The target was a bacterial antibiotic biosynthesis monooxygenase.

Target sequence: MIFVIFEVVVHPEAMDKYLLLAAELKQELEKTPGFIRAQRFQSIGDECKLLSLSVWENEQAVDQWRQNLAHRLSQRQGHYELFASYTLSVAQKIRQYTQEERSQAPQDSQEFLHTSFNEKH

Starting minibinder sequence: GVEDVYEAFERIARIFESEGTASRDGDTAILTVVLKGHRMEIVATEKPDGTFDFYFEHIDKDGRVVDEEADDYTENQAFIAAFQNAFAFLADAQ

Co-folded model of the target and the binder:
Amino acid sequence: MIFVIFEVVVHPEAMDKYLLLAAELKQELEKTPGFIRAQRFQSIGDECKLLSLSVWENEQAVDQWRQNLAHRLSQRQGHYELFASYTLSVAQKIRQYTQEERSQAPQDSQEFLHTSFNEKH
Amino acid sequence: GVEDVYEAFERIARIFESEGTASRDGDTAILTVVLKGHRMEIVATEKPDGTFDFYFEHIDKDGRVVDEEADDYTENQAFIAAFQNAFAFLADAQ
Repeated sequence: MIFVIFEVVVHPEAMDKYLLLAAELKQELEKTPGFIRAQRFQSIGDECKLLSLSVWENEQAVDQWRQNLAHRLSQRQGHYELFASYTLSVAQKIRQYTQEERSQAPQDSQEFLHTSFNEKH
Repeated sequence: GVEDVYEAFERIARIFESEGTASRDGDTAILTVVLKGHRMEIVATEKPDGTFDFYFEHIDKDGRVVDEEADDYTENQAFIAAFQNAFAFLADAQ
């Protein structure tokens, strides 16, 4: 499972069009084999700062759009001045757990849940 | 095919309102955006194998080509490239 994290600062005048373009791109990404989910977040402390998260089955599934983006950014003369700043991170899942799905949770966290169950008996 | 690529170009053009235009001539789809004196053009031509000859350029206020891309894309790659180049243009045409 691969996480793609795109952090960007968007000029205020461009924000509305940026969000519309991002929504259309998300619709196309959702059709790509291996796509799991995507969501965009706005920074509480900076309305111009956005984080876009997408989740993919593997890196091969993400390569179609990631390679295009990297190719475009490299053609901009090595200066990424078009966005005030951006960061693109590609990460592999190491562990994931929820309140219900605990198989990858820390051991002491699992012992706490077992103790709570036994106390309710 | 080119019809689906044209529909994607039309969606992008609509986001740019009166500044964006999508058109089609046979197997070729064209997207043009003029914003703050800058111009973007994307041309995608469907080949017999179903891939696309894809071309993008950005012309600044002085008539200089300041960005361009040319490549052979699948239909899905052409969709993604069109939206990514529209992002880049929107950021640059400030």

No experimental measurements were used; all structures and effects on binding were computational predictions.

Relative to the starting design, p.Phe83Val made the minibinder a better predicted binder of the target. In the binder's second helix, Phe83 had rested against target Glu24 and Leu25, whereas Val83 lay against target Leu21 and Leu25. The smaller aliphatic side chain probably fitted this leucine surface more comfortably than the ring. This mutant became the working design.

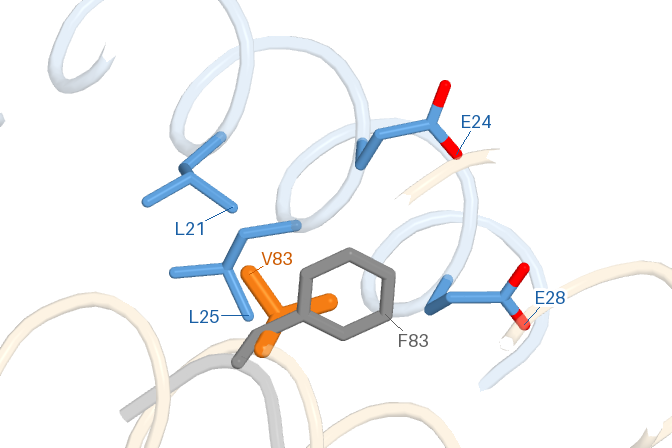
Close-up of p.Phe83Val with the old side chain in gray, the new one in orange, and target Leu21, Glu24, Leu25 and Glu28 in blue. In every panel, a dashed line is a polar contact in that particular model; the text counts only contacts that most of the models share.

The next change modeled was p.Phe16Asp, and it appeared to impair binding severely. Phe16, in the binder's first helix, had covered target Lys17 and Leu21, but the mutant could not be placed reliably on the target. Losing the ring and bringing a carboxylate up to a leucine presumably outweighed any attraction to the lysine. Phe16 was retained.

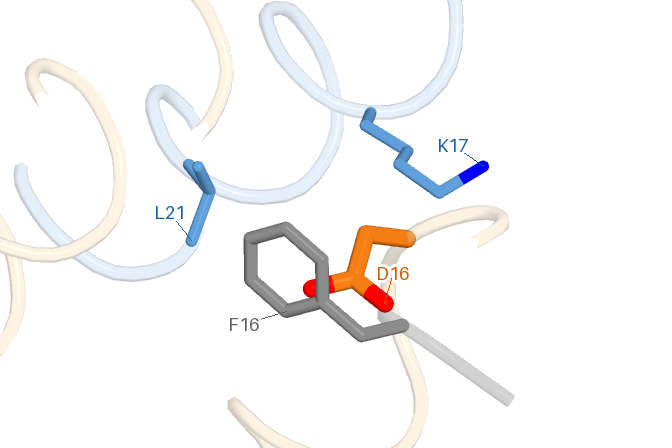
The p.Phe16Asp mutant laid onto the working design's pose, with target Lys17 and Leu21.

When p.Arg11Leu was modeled, the complex was greatly destabilized. Arg11 of the binder's first helix had lain along target Glu24 and formed a salt bridge with it. Leucine could offer nonpolar contact but no complementary charge, which may explain why no dependable binding mode emerged. The change was rejected.

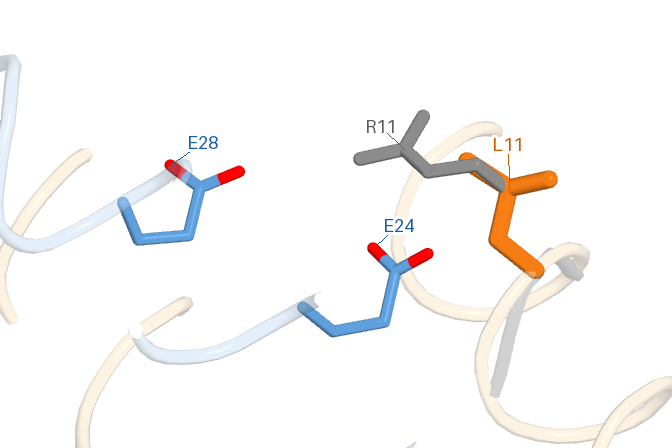
The p.Arg11Leu mutant laid onto the working design's pose, with target Glu24 and Glu28.

For p.Ile80His, the predicted binding outlook was strongly negative. Ile80, in the binder's second helix, had nestled against target Leu25 and Trp65. The mutant's position on the target was uncertain, suggesting that a flat, polar imidazole was a poor substitute on this hydrophobic patch. The working design kept Ile80.

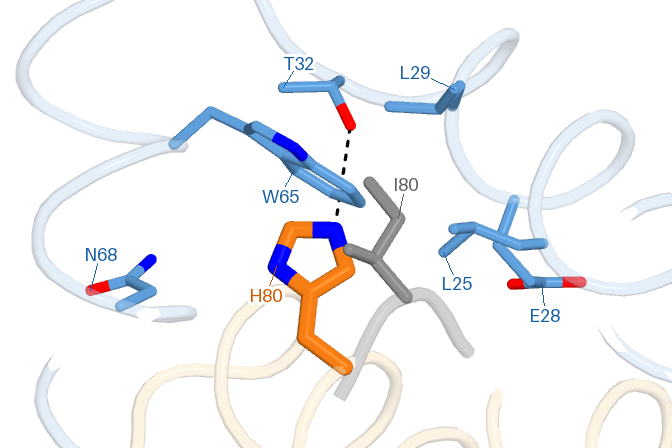
The p.Ile80His change among target Leu25, Glu28, Leu29, Thr32, Trp65 and Asn68.

Compared with the working design, p.Phe16Tyr gave a poorer predicted binder and was discarded. Tyr16 still contacted target Lys17 and Leu21. Elsewhere, binder Gln77 gained a hydrogen bond to target Gln64, and a backbone hydrogen bond between binder Glu68 and target Arg72 was lost. These contacts did not clearly explain the decline, although the added hydroxyl may have been awkward to accommodate.

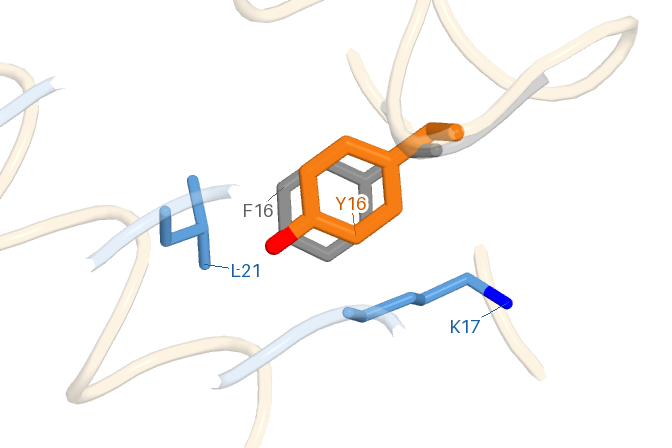
Close-up of p.Phe16Tyr beside target Lys17 and Leu21.

The change p.Glu69Thr was modeled next and appeared to leave binding essentially unaffected. On the binder's fifth strand, Glu69 had made a hydrogen bond to target Asn68 and a salt bridge with target Arg72. Thr69 leaned on that arginine and hydrogen-bonded to it, perhaps compensating for the missing charge. The backbone hydrogen bond between binder Glu68 and target Arg72 disappeared, as did contact between binder Ile80 and target Leu25. The change was not adopted.

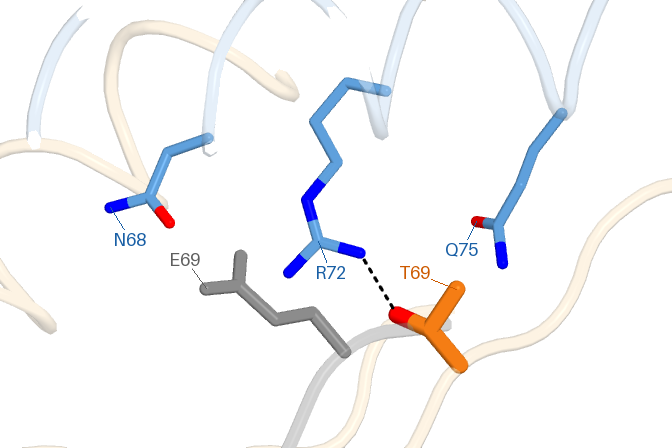
The p.Glu69Thr change with target Asn68, Arg72 and Gln75.

When p.Ala91Leu was modeled, the complex was stabilized. Ala91, near the end of the binder's second helix, had touched target Phe83, while Leu91 reached target Val10 and Tyr18. The longer side chain probably filled hydrophobic space that a methyl group left empty. It joined Val83 in the working design.

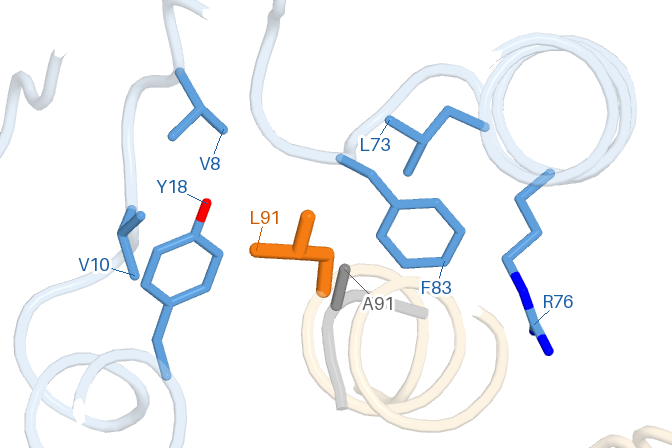
Close-up of p.Ala91Leu with target residues including Val10, Tyr18 and Phe83.

The computed binding outlook for p.Ile15Lys was strongly unfavorable. From the binder's first helix, Ile15 had contacted target Lys17, Leu20 and Leu21, and the mutant had no well-defined bound arrangement. Lysine would have brought a charge onto the leucines and close to a like charge, a plausible reason for the loss. Ile15 stayed.

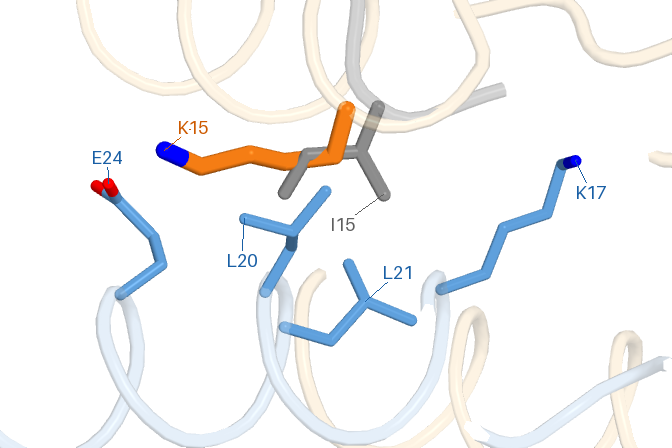
The p.Ile15Lys change facing target Lys17, Leu20, Leu21 and Glu24.

Relative to the working design, p.Ile15Arg made a far poorer predicted binder and was also set aside. No trustworthy pose was obtained to compare with the isoleucine's fit against target Lys17, Leu20 and Leu21. Together, the lysine and arginine mutants suggested that this site favored a compact hydrophobic group over a long cationic one, despite the nearby target Glu24.

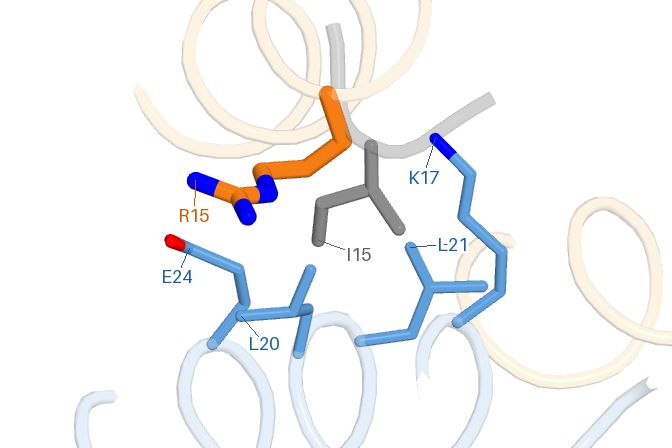
The p.Ile15Arg change facing target Lys17, Leu20, Leu21 and Glu24.

Modeling of p.Val66Phe indicated that binding was about the same. Val66, on the binder's fifth strand, had touched target Tyr80, whereas the ring lay against target Gln75 and Arg76. Target Arg72 exchanged a salt bridge with binder Asp67 for one with binder Glu68. Binder Tyr73 moved its hydrogen bond from target Asn68 to Arg72, binder Glu69 lost its bond to target Asn68, and binder Gln84 gained one to the backbone of target Leu69. Gains and losses apparently balanced, and Val66 was kept.

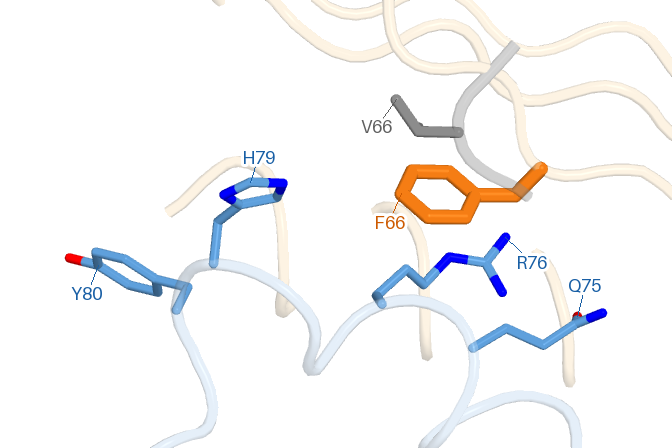
Close-up of p.Val66Phe with target Gln75, Arg76, His79 and Tyr80.

When p.Gln94Arg was modeled, the stability of the complex was little affected. The binder's C-terminal Gln94 had no persistent contact with the target, and Arg94 only grazed target His11 and Leu82. Binder Ile80 also picked up contact with target Glu28. The terminus was probably too loosely engaged to matter much, and the change was not carried forward.

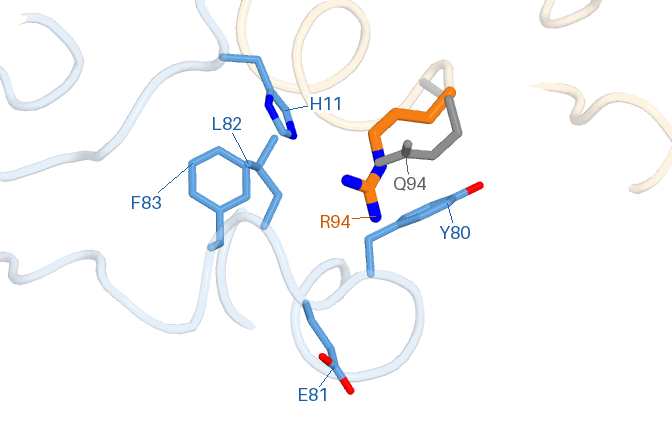
The p.Gln94Arg change near target His11, Tyr80, Glu81, Leu82 and Phe83.

For p.Phe87Ile, the predicted binding outlook was positive. In the binder's second helix, Phe87 had contacted target Tyr18, Leu21, Ala22 and Leu25, of which Ile87 kept Tyr18 and Leu21. Nearby, binder Ile80 shifted from target Leu25 to Glu28, binder Val83 and Gln84 gained contact with target Glu24 and Leu25, respectively, and binder Asn85 no longer rested on target Arg72. As at binder position 83, removing a bulky ring may have let the helix settle more favorably. The change entered the working design.

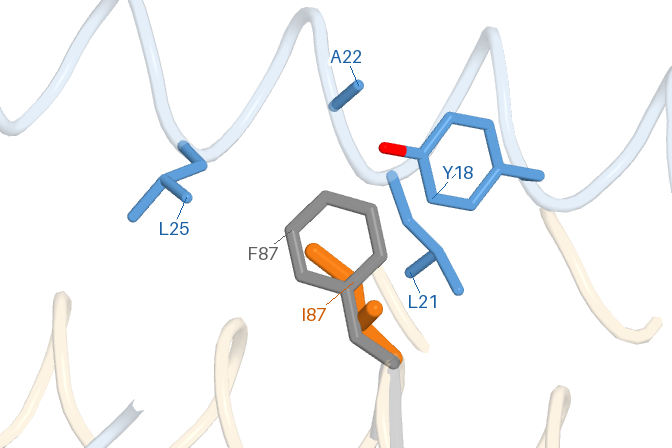
Close-up of p.Phe87Ile with target Tyr18, Leu21, Ala22 and Leu25.

Against the updated working design, p.Asp92Ser produced a better predicted binder and was adopted. Ser92, at the end of the binder's second helix, stayed against target Arg76 but gave up the aspartate's salt bridge to it. Binder His58 now met that arginine and hydrogen-bonded to it, and binder Asp60 bonded to target Tyr80, while binder Gln84 lost contact with target Leu25. The small neutral residue may have freed the arginine to engage the binder's sheet.

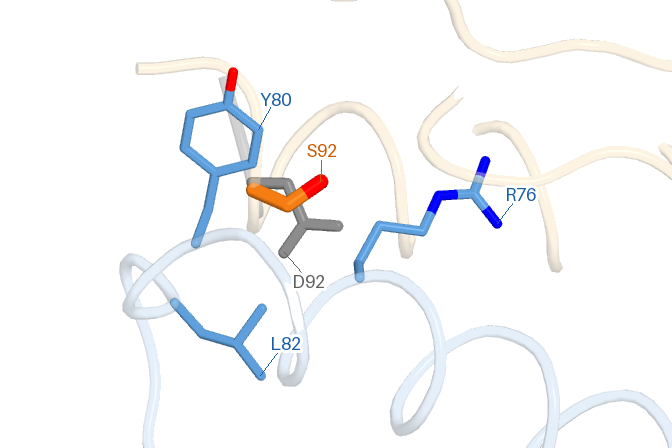
The p.Asp92Ser change with target Arg76, Tyr80 and Leu82.

The next mutant modeled, p.Phe56Tyr, appeared to bind much as the working design did. On the binder's fourth strand, Phe56 had lain against target Arg72, whereas Tyr56 hydrogen-bonded to target Arg76. Binder Asn85 lost its own bond to that residue, so the hydroxyl may merely have replaced an existing partner. Binder Gln84 also gained a hydrogen bond to target Asn68, and binder Asp67 lost its packing against target Arg72. Phe56 was retained.

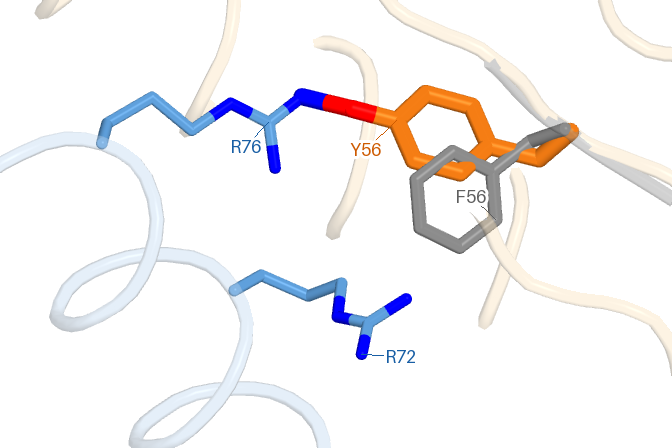
Close-up of p.Phe56Tyr beside target Arg72 and Arg76.

When p.Ala86Lys was modeled, the complex was severely destabilized. Ala86 of the binder's second helix had sat against target Leu21, and the mutant yielded no convincing docked structure. A long, charged side chain probably found neither room nor a suitable partner there. The change was dropped.

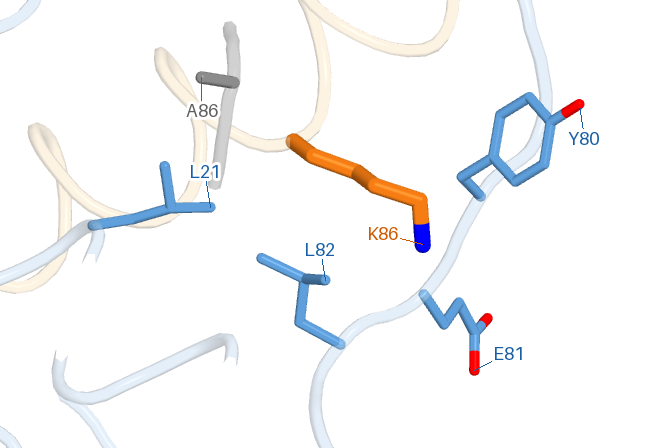
The p.Ala86Lys change with target Leu21, Tyr80, Glu81 and Leu82.

The computed binding outlook for p.Phe79Met was roughly neutral. In the binder's second helix, Met79 rested on target Glu28 as Phe79 had. Binder Ile87 gained contact with target Leu25, while binder Asp67 lost packing against target Arg72. Either nonpolar side chain seemed able to cover the glutamate's aliphatic portion, and the working design kept Phe79.

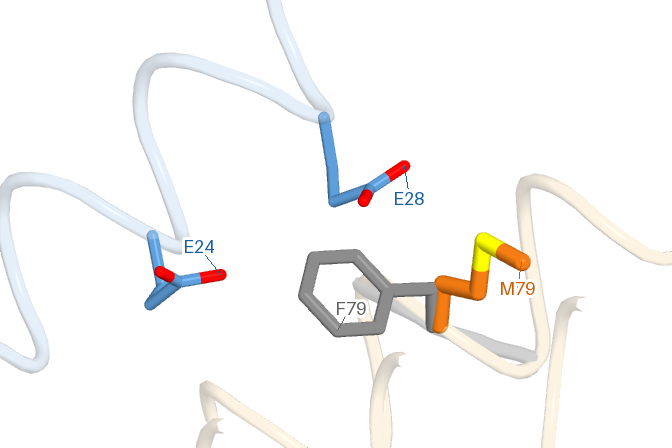
Close-up of p.Phe79Met with target Glu24 and Glu28.

The best design overall was p.Phe83Val + p.Phe87Ile + p.Ala91Leu + p.Asp92Ser. It was predicted to bind far better than the starting design, and its interface was modeled with confidence.

Final sequence: GVEDVYEAFERIARIFESEGTASRDGDTAILTVVLKGHRMEIVATEKPDGTFDFYFEHIDKDGRVVDEEADDYTENQAFIAAVQNAIAFLLSAQ

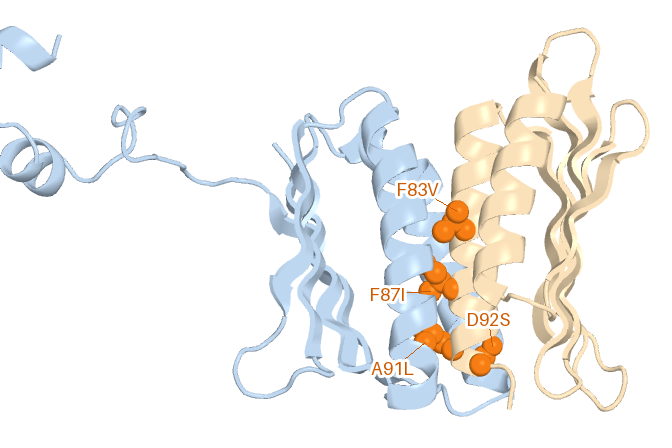
The whole final complex, with the target in pale blue, the binder in pale orange and the side chains that differ from the start as orange spheres.

The predictions favored a binder whose second helix presented well-fitted aliphatic side chains to the target's hydrophobic surface. Binder Ile80 met target Glu28 and Leu29, and binder Val83, Ala86, Ile87 and Leu90 gathered around target Leu21. Size preferences were local: valine at binder position 83 and isoleucine at 87 outperformed phenylalanine, whereas leucine at 91 outperformed alanine and reached target Val10 and Tyr18. In the binder's first helix, the models preferred hydrophobic Ile15 and Phe16 over target Lys17 and Leu21, with cationic Arg11 opposite target Glu24.

Around this core, the favored design engaged target Arg72, Arg76 and Tyr80 through polar binder residues including His58, Asp60, Asp67 and Glu69, with serine preferred to aspartate at binder position 92. Binder positions 56, 66, 69, 79 and 94 tolerated the changes tried, without clear benefit. The predictions argued most strongly against charge at binder positions 15, 16 and 86, histidine at 80 and leucine in place of Arg11, and less strongly against tyrosine at 16.